User: The target is a DUF971 domain-containing protein from a Dehalococcoidia bacterium.

Target sequence: MPHDNTISAIALNDGAVTITWADDTVSTLSAQYLRVNCACAECVEEWTNRKLLDPATVPTNLQAEDYLMVGKYAVQFLWSDGHYTGIYPFDMLRSLVDRQAASG

Starting nanobody, numbered sequentially: QVQLVESGGGLVQAGGSLRLSCAASGRTSGYPFMGWFRQAPGKEREFVAVVLRFYDYTDYAHSVKGRFTISRDNAKNTVYLQMNSLKPEDTAVYYCAVWRFYSRRNDADYWGQGTQVTVSS

In silico complex, binder last:
Amino acid sequence: MPHDNTISAIALNDGAVTITWADDTVSTLSAQYLRVNCACAECVEEWTNRKLLDPATVPTNLQAEDYLMVGKYAVQFLWSDGHYTGIYPFDMLRSLVDRQAASG
Amino acid sequence: QVQLVESGGGLVQAGGSLRLSCAASGRTSGYPFMGWFRQAPGKEREFVAVVLRFYDYTDYAHSVKGRFTISRDNAKNTVYLQMNSLKPEDTAVYYCAVWRFYSRRNDADYWGQGTQVTVSS
Repeated sequence: MPHDNTISAIALNDGAVTITWADDTVSTLSAQYLRVNCACAECVEEWTNRKLLDPATVPTNLQAEDYLMVGKYAVQFLWSDGHYTGIYPFDMLRSLVDRQAASG
Repeated sequence: QVQLVESGGGLVQAGGSLRLSCAASGRTSGYPFMGWFRQAPGKEREFVAVVLRFYDYTDYAHSVKGRFTISRDNAKNTVYLQMNSLKPEDTAVYYCAVWRFYSRRNDADYWGQGTQVTVSS
């Protein structure tokens, strides 16, 4: 069963994004981690899924400067490197949280 | 630079249907949102519908929800608006648009030339 991945709040802090889920649990992801995992058409080749973004080009001091909620579906971030095309569905954000915990 | 070419407008009787198409060309990767606005005579341009290119997300103005369906064909860089149960109040110039940041306001980055839809009673 997919989880209910509704997000109730987002906070942007010194190189991190803090997500409060609808069940009041809290997850923190680094801006760099999120940026390296961007799936937009500028970062991932549409037909091959080849990664176009070189992770080494993402600054270690990257910040999330702003965000917009896309309905009740996703978050769009503006990154301090000027990148803005990344759309992160709530389910994708949950998966990134889970992947971080599993690799860790 | 993005160019948008609309087609499919015309004259139709109330209750009828039309399908609009918008073919996008140029550097489209920087514009995750694609959709439709419309402008009736004497009114401001208003949001109609939006679709994301890579995700299963669509949204609609309340006035068209249930009657209009937006869809996309990413291989053709084309977005469609299927308009059913048309009413005289749907009469407007319909504009295809792309934008960088999620918004339902009249602030898209590129616009097509528009296609006239006229619904007669």

Nothing here has been made or tested, and all structures and binding effects are predictions.

I'm planning to introduce R53→S + Y55→Q + F101→Y into the nanobody. What happens to binding?

Model: R53 has no steady contact, and F101 rests on target Y84. Y55 lies against target Y73, I87 and P89 and hydrogen-bonds to I87's backbone. Predicted binding drops sharply, leaving no reliable pose. Losing the ring at 55 may contribute, but no replacement is isolated.

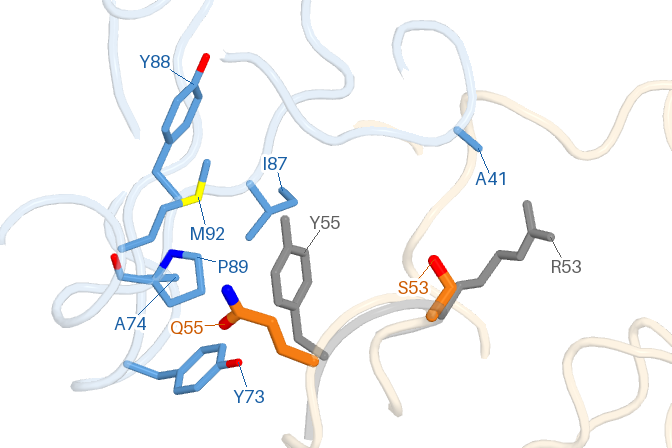
Y55→Q and R53→S near target Y73, I87 and P89, with old side chains gray, new ones orange and target residues blue. These views use one predicted model apiece and draw its polar contacts as dashes; some don't hold up in repeat predictions, and the text doesn't count them.

User: Does Y57→W improve recognition?

Model: Y57, in CDR2, lies against target V70 and Y73. Predicted recognition gets much worse, with no dependable placement. Tryptophan keeps an aromatic face, so the contacts don't explain this.

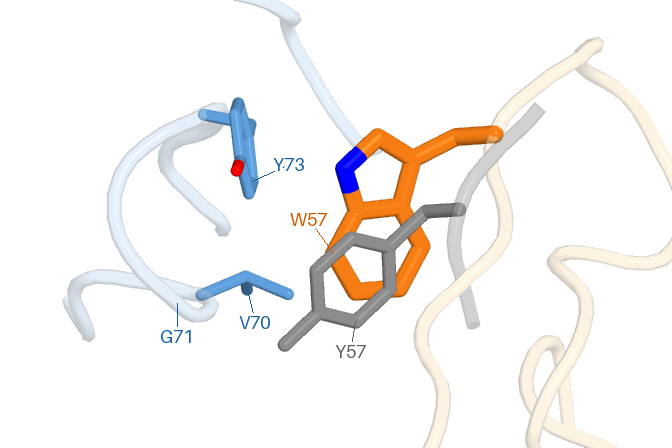
Y57→W near target V70, G71 and Y73.

User: What's the effect of G30→S + F54→I + N106→L?

Model: G30's backbone hydrogen-bonds to target Y84, F54 touches target A41 and E46, and N106 has no stable partner. The prediction is negative, strongly so. No clear pose emerges, and the blame can't be divided.

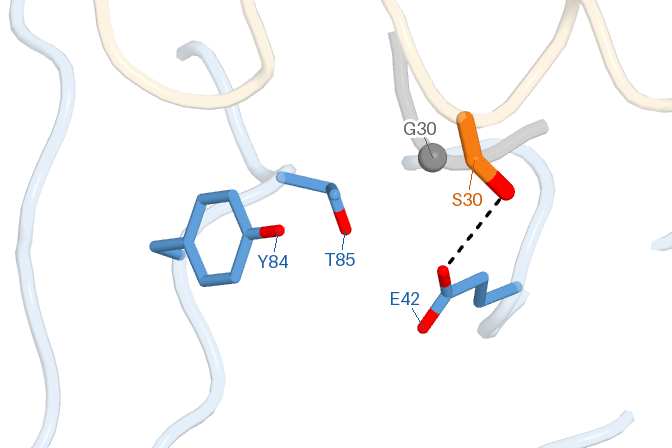
G30→S near target E42, Y84 and T85.

User: Could L52→D + D56→E + Y102→D give a tighter hold?

Model: L52 meets target Y73 and I87, while D56 grazes Y73. Y102 covers target V70, and its backbone bonds to Q76. No, the modelled hold is far looser and the pose uncertain. Carboxylates are probably costly to bury against these nonpolar surfaces.

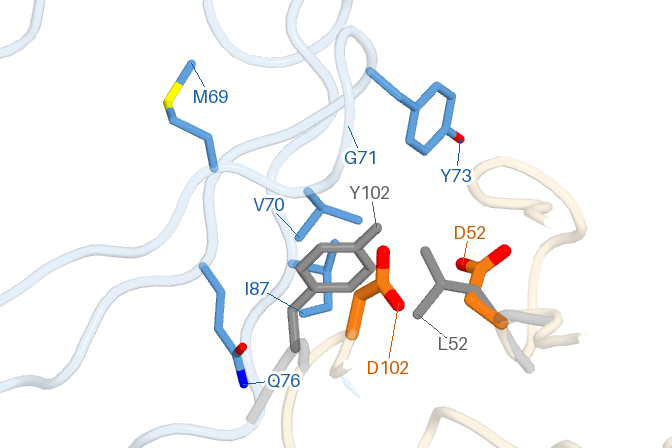
L52→D and Y102→D near target V70, Y73, Q76 and I87.

User: Is F33→Y deleterious?

Model: F33, in CDR1, nestles against target V70, Q76 and I87. Yes, it is predicted to be severely deleterious, with no convincing complex. The added hydroxyl may lack room or a hydrogen-bond partner.

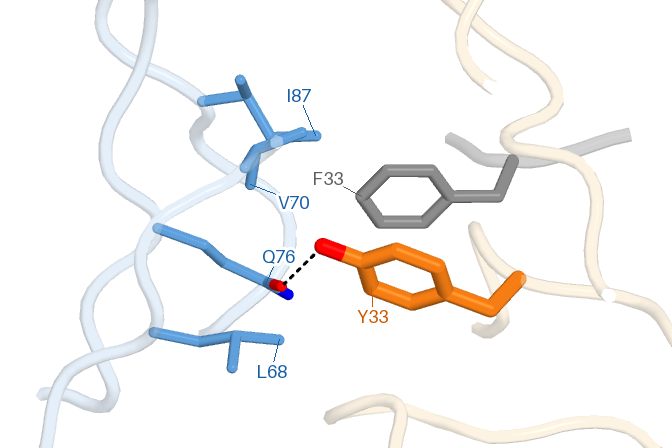
F33→Y near target V70, Q76 and I87.

User: What happens to binding with D56→E + Y57→D + Y102→E?

Model: D56 brushes target Y73, and both tyrosines touch target V70, with Y57 also reaching Y73. Computed binding falls steeply, without a settled pose. Acids likely make poor substitutes for rings over a valine.

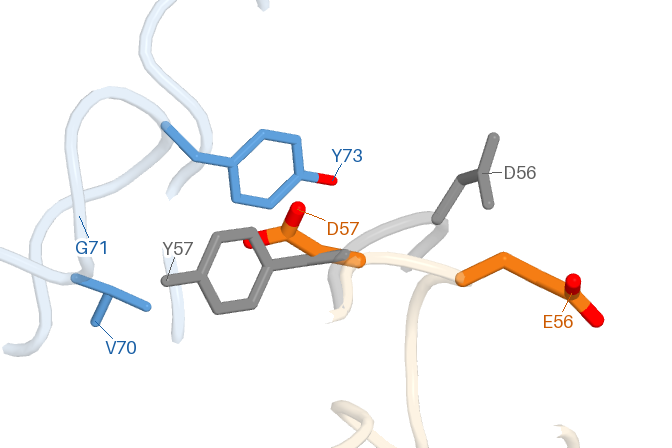
Y57→D and D56→E near target V70, G71 and Y73.

User: Does G30→A + Y55→H + Y57→W improve recognition?

Model: G30's backbone bonds to target Y84, Y55 covers target Y73, I87 and P89, and Y57 meets V70 and Y73. Yes, predicted recognition improves, and this mutant becomes the baseline. A30 keeps the backbone bond, and both new rings keep their predecessors' packing, though H55 lacks the bond to I87. Since Y57→W alone fares badly, the gain depends on at least one of the other replacements. Alanine might steady CDR1, or the smaller histidine might make room for tryptophan.

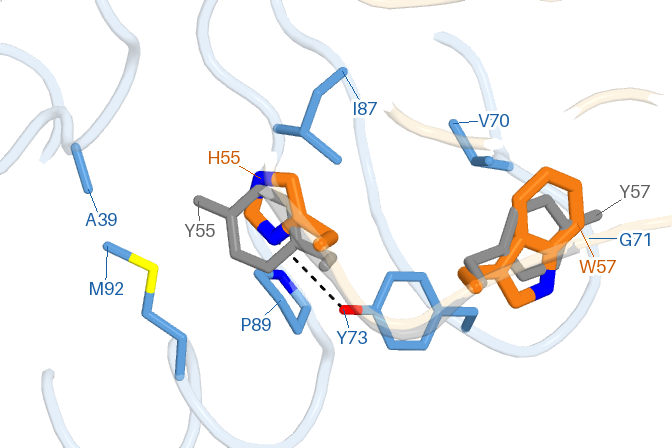
Y55→H and Y57→W near target V70, Y73, I87 and P89.

User: What does F33→Y do on this baseline?

Model: F33 still sits against target V70, Q76 and I87. The computed effect is negative, by a wide margin, with no trustworthy pose. The same result in both backgrounds suggests this spot tolerates a hydroxyl poorly.

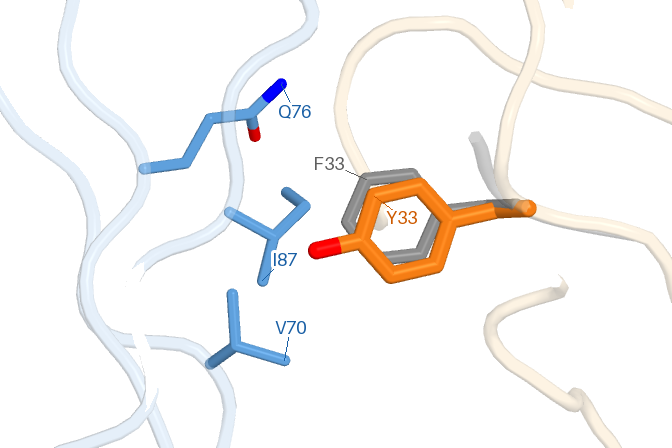
F33→Y beside target V70, Q76 and I87.

User: Could Y102→Q tighten the hold?

Model: Y102, in CDR3, covers target V70 and bonds through its backbone to Q76. No, a much looser hold is expected, with no definite placement. Glutamine could make the same backbone bond, so the lost ring probably matters.

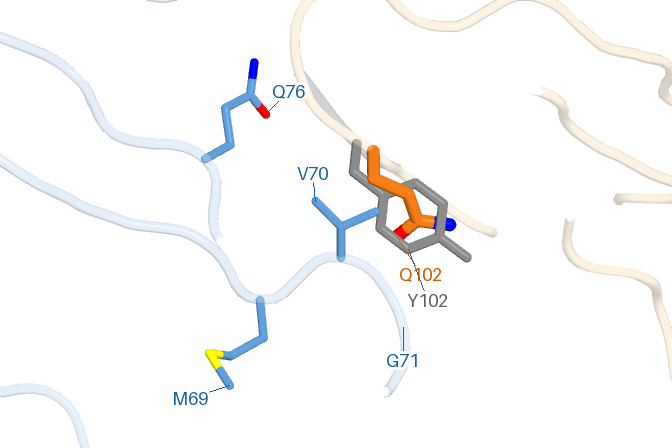
Y102→Q near target V70 and Q76.

User: Is L52→F + W57→F + R100→F deleterious?

Model: L52 touches target Y73 and I87, and W57 touches V70 and Y73. R100 leans on target Y84, with a backbone bond to Q76. Yes, the predicted harm is large, and the pose is unresolved. Nonpolar character alone seems insufficient, perhaps because shape matters too.

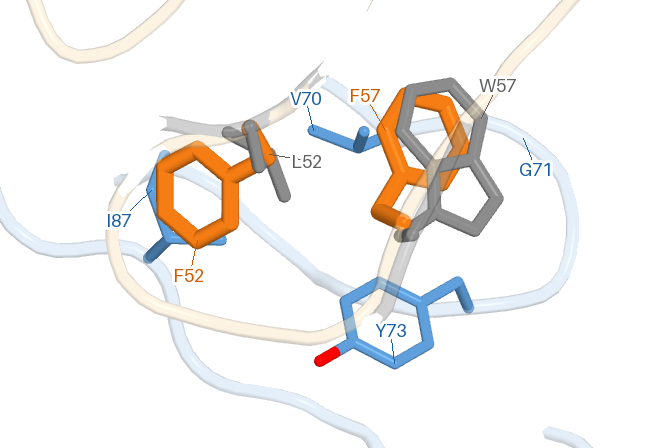
W57→F and L52→F near target V70, Y73 and I87.

User: Suppose I introduce R27→K + H55→M + Y102→V. What happens to binding?

Model: R27 skims target E42, H55 lies against target Y73, I87 and P89, and Y102 covers V70. Predicted binding decreases greatly, with no credible pose. Removing two contacting rings is a plausible cause.

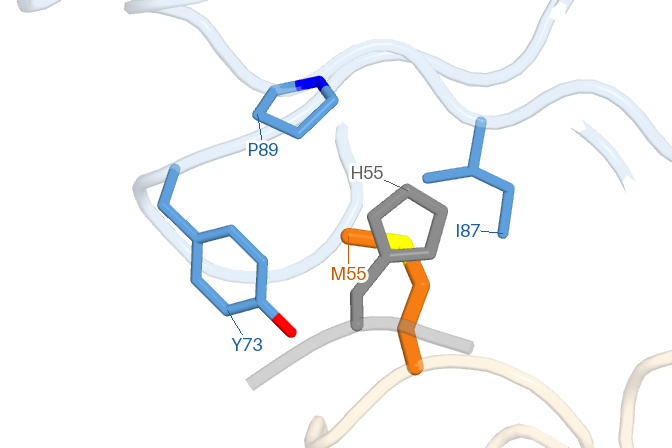
H55→M near target Y73, I87 and P89.

User: Does A30→M + Y102→H improve recognition?

Model: A30's backbone bonds to target Y84, while Y102 contacts target V70 and Q76. No, modelled recognition is far poorer and the placement doubtful. Histidine may cover V70 less well, though methionine could also be responsible.

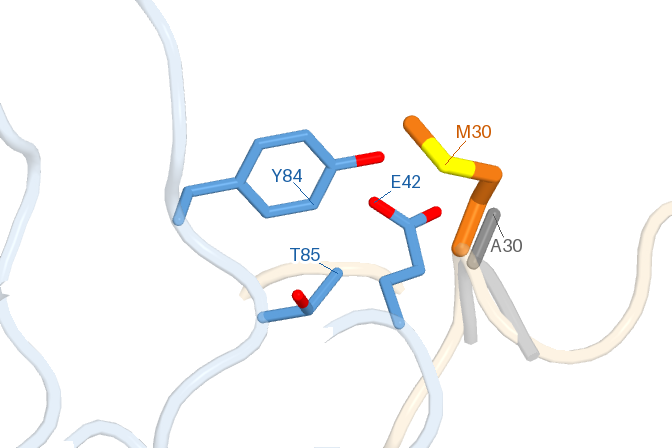
A30→M near target E42, Y84 and T85.

User: What's the effect of R27→I + F54→H + W57→F?

Model: R27 lightly touches target E42, F54 meets target A41 and E46, and W57 lies on V70 and Y73. The forecast is negative, heavily so, without a reliable complex. The contacts don't single out a cause.

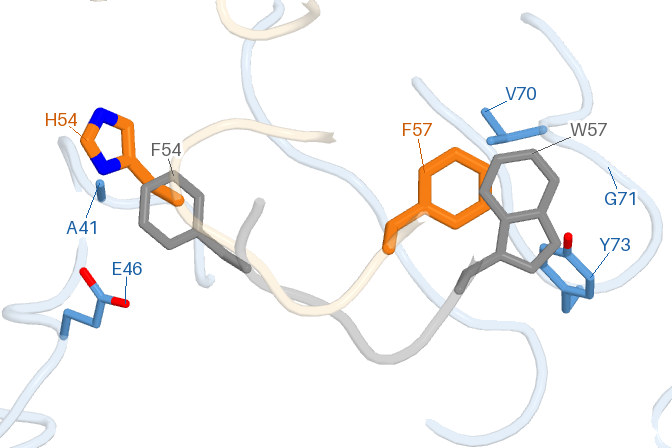
W57→F and F54→H near target A41, E46, V70 and Y73.

User: Could P32→G give a tighter hold?

Model: P32, in CDR1, fits against target T85 and I87. No, the predicted hold loosens drastically, with no clear pose. Glycine removes the contacting ring and probably makes the loop floppier.

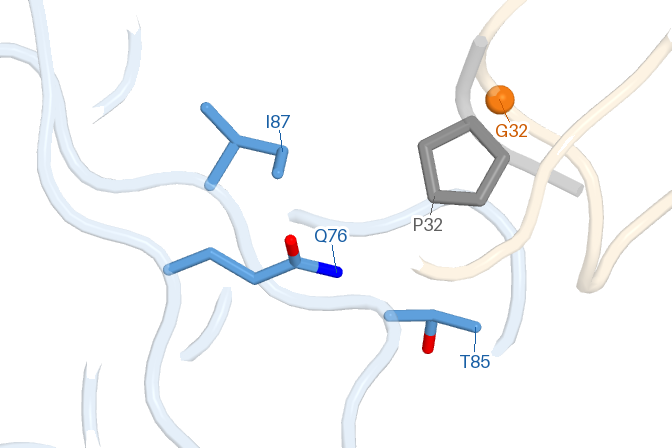
P32→G near target Q76, T85 and I87.

User: Is F54→W deleterious?

Model: F54, in CDR2, rests against target A41 and E46. No, it is predicted to be advantageous and joins the baseline. W54 still touches A41 and now hydrogen-bonds to E46. The likely benefit is the indole NH, a donor that phenylalanine cannot offer the carboxylate.

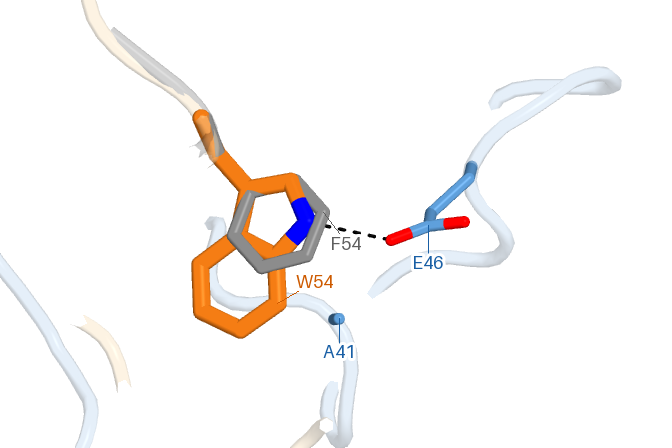
F54→W near target A41 and E46.

User: What happens to binding if I add A30→G + W57→Y + R100→G?

Model: A30's backbone bonds to target Y84, W57 covers target V70 and Y73, and R100 contacts Q76 and Y84. Expected binding falls sharply, and the pose becomes unreliable. Two replacements restore starting residues and may undo the earlier gain, while glycine at 100 removes a side chain lying on Y84.

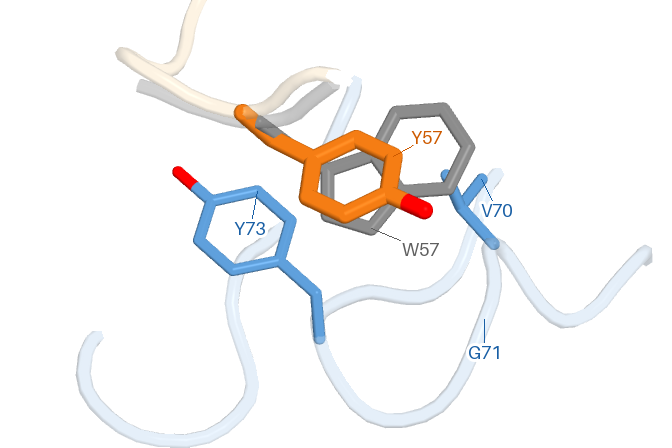
W57→Y near target V70, G71 and Y73.

User: Does W54→D + D107→S improve recognition?

Model: W54 touches target A41 and bonds to E46, while D107 in CDR3 has no lasting contact. Yes, predicted recognition improves, and both enter the baseline. D54 hydrogen-bonds to the backbone of target A41, and S107 stays out of contact. Binder R53 gains a salt bridge to E46, and binder H55 trades a hydrogen bond to Y73 for one to I87's backbone. These gains may outweigh the repulsion between D54 and nearby E46, but neither replacement can take sole credit.

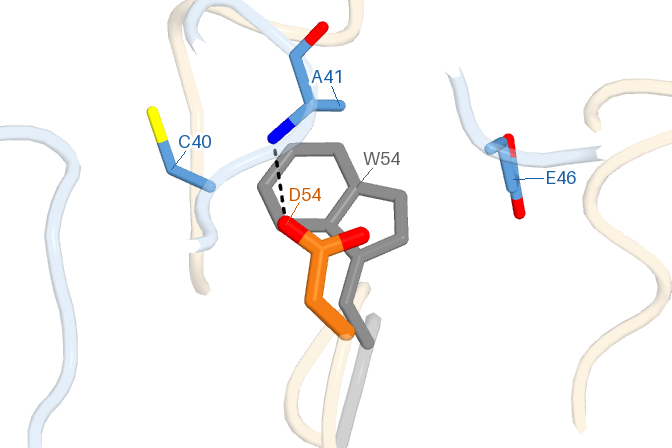
W54→D near target C40, A41 and E46.

User: What's the effect of A30→Y + D54→L?

Model: A30's backbone bonds to target Y84, and D54 bonds to target A41's backbone, close to E46. The prediction is negative, so the baseline stays. Y30 keeps its backbone bond and touches target E42, while L54 rests on C40, A41 and E46. However, binder R27 loses a salt bridge to E42, and H55 loses its bond to I87. The added packing apparently doesn't repay the lost polar bonds.

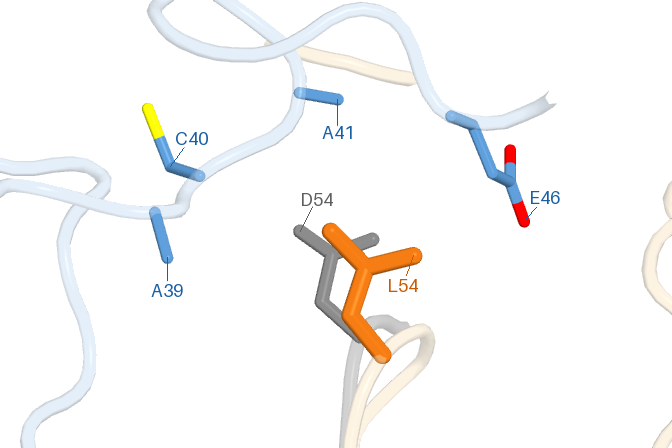
D54→L near target C40, A41 and E46.

User: Which design is best overall?

Model: The one carrying G30→A + F54→D + Y55→H + Y57→W + D107→S. It is predicted to bind far better than the start, with a confidently modelled interface.

Final sequence: QVQLVESGGGLVQAGGSLRLSCAASGRTSAYPFMGWFRQAPGKEREFVAVVLRDHDWTDYAHSVKGRFTISRDNAKNTVYLQMNSLKPEDTAVYYCAVWRFYSRRNSADYWGQGTQVTVSS

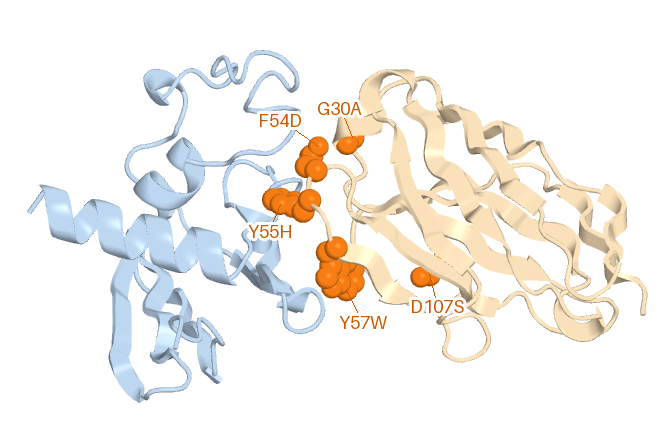
The final complex, with the target pale blue, the binder pale orange and side chains that differ from the start as orange spheres.

User: What does this target want from a binder?

Model: The predictions favor close-fitting nonpolar and aromatic side chains over target V70, Y73, T85, I87 and P89. The binder supplies P32, F33, L52, H55 and W57, the last favored only alongside other replacements. Binder R100 and F101 cover target Y84, while the backbones of A30 and R100 bond to Y84 and Q76.

Around target A41, E42 and E46, the predictions favor polar partners: binder R27 and R53 for salt bridges, S29 and framework N74 for hydrogen bonds, and a hydrogen-bonding side chain at 54.

They argue against a hydroxyl at binder position 33, glycine at 32 and, less directly, acids at 52 or 57. Y102 is also worth keeping: although it isn't among the final design's main contacts, every mutant that replaces it is predicted to bind much worse.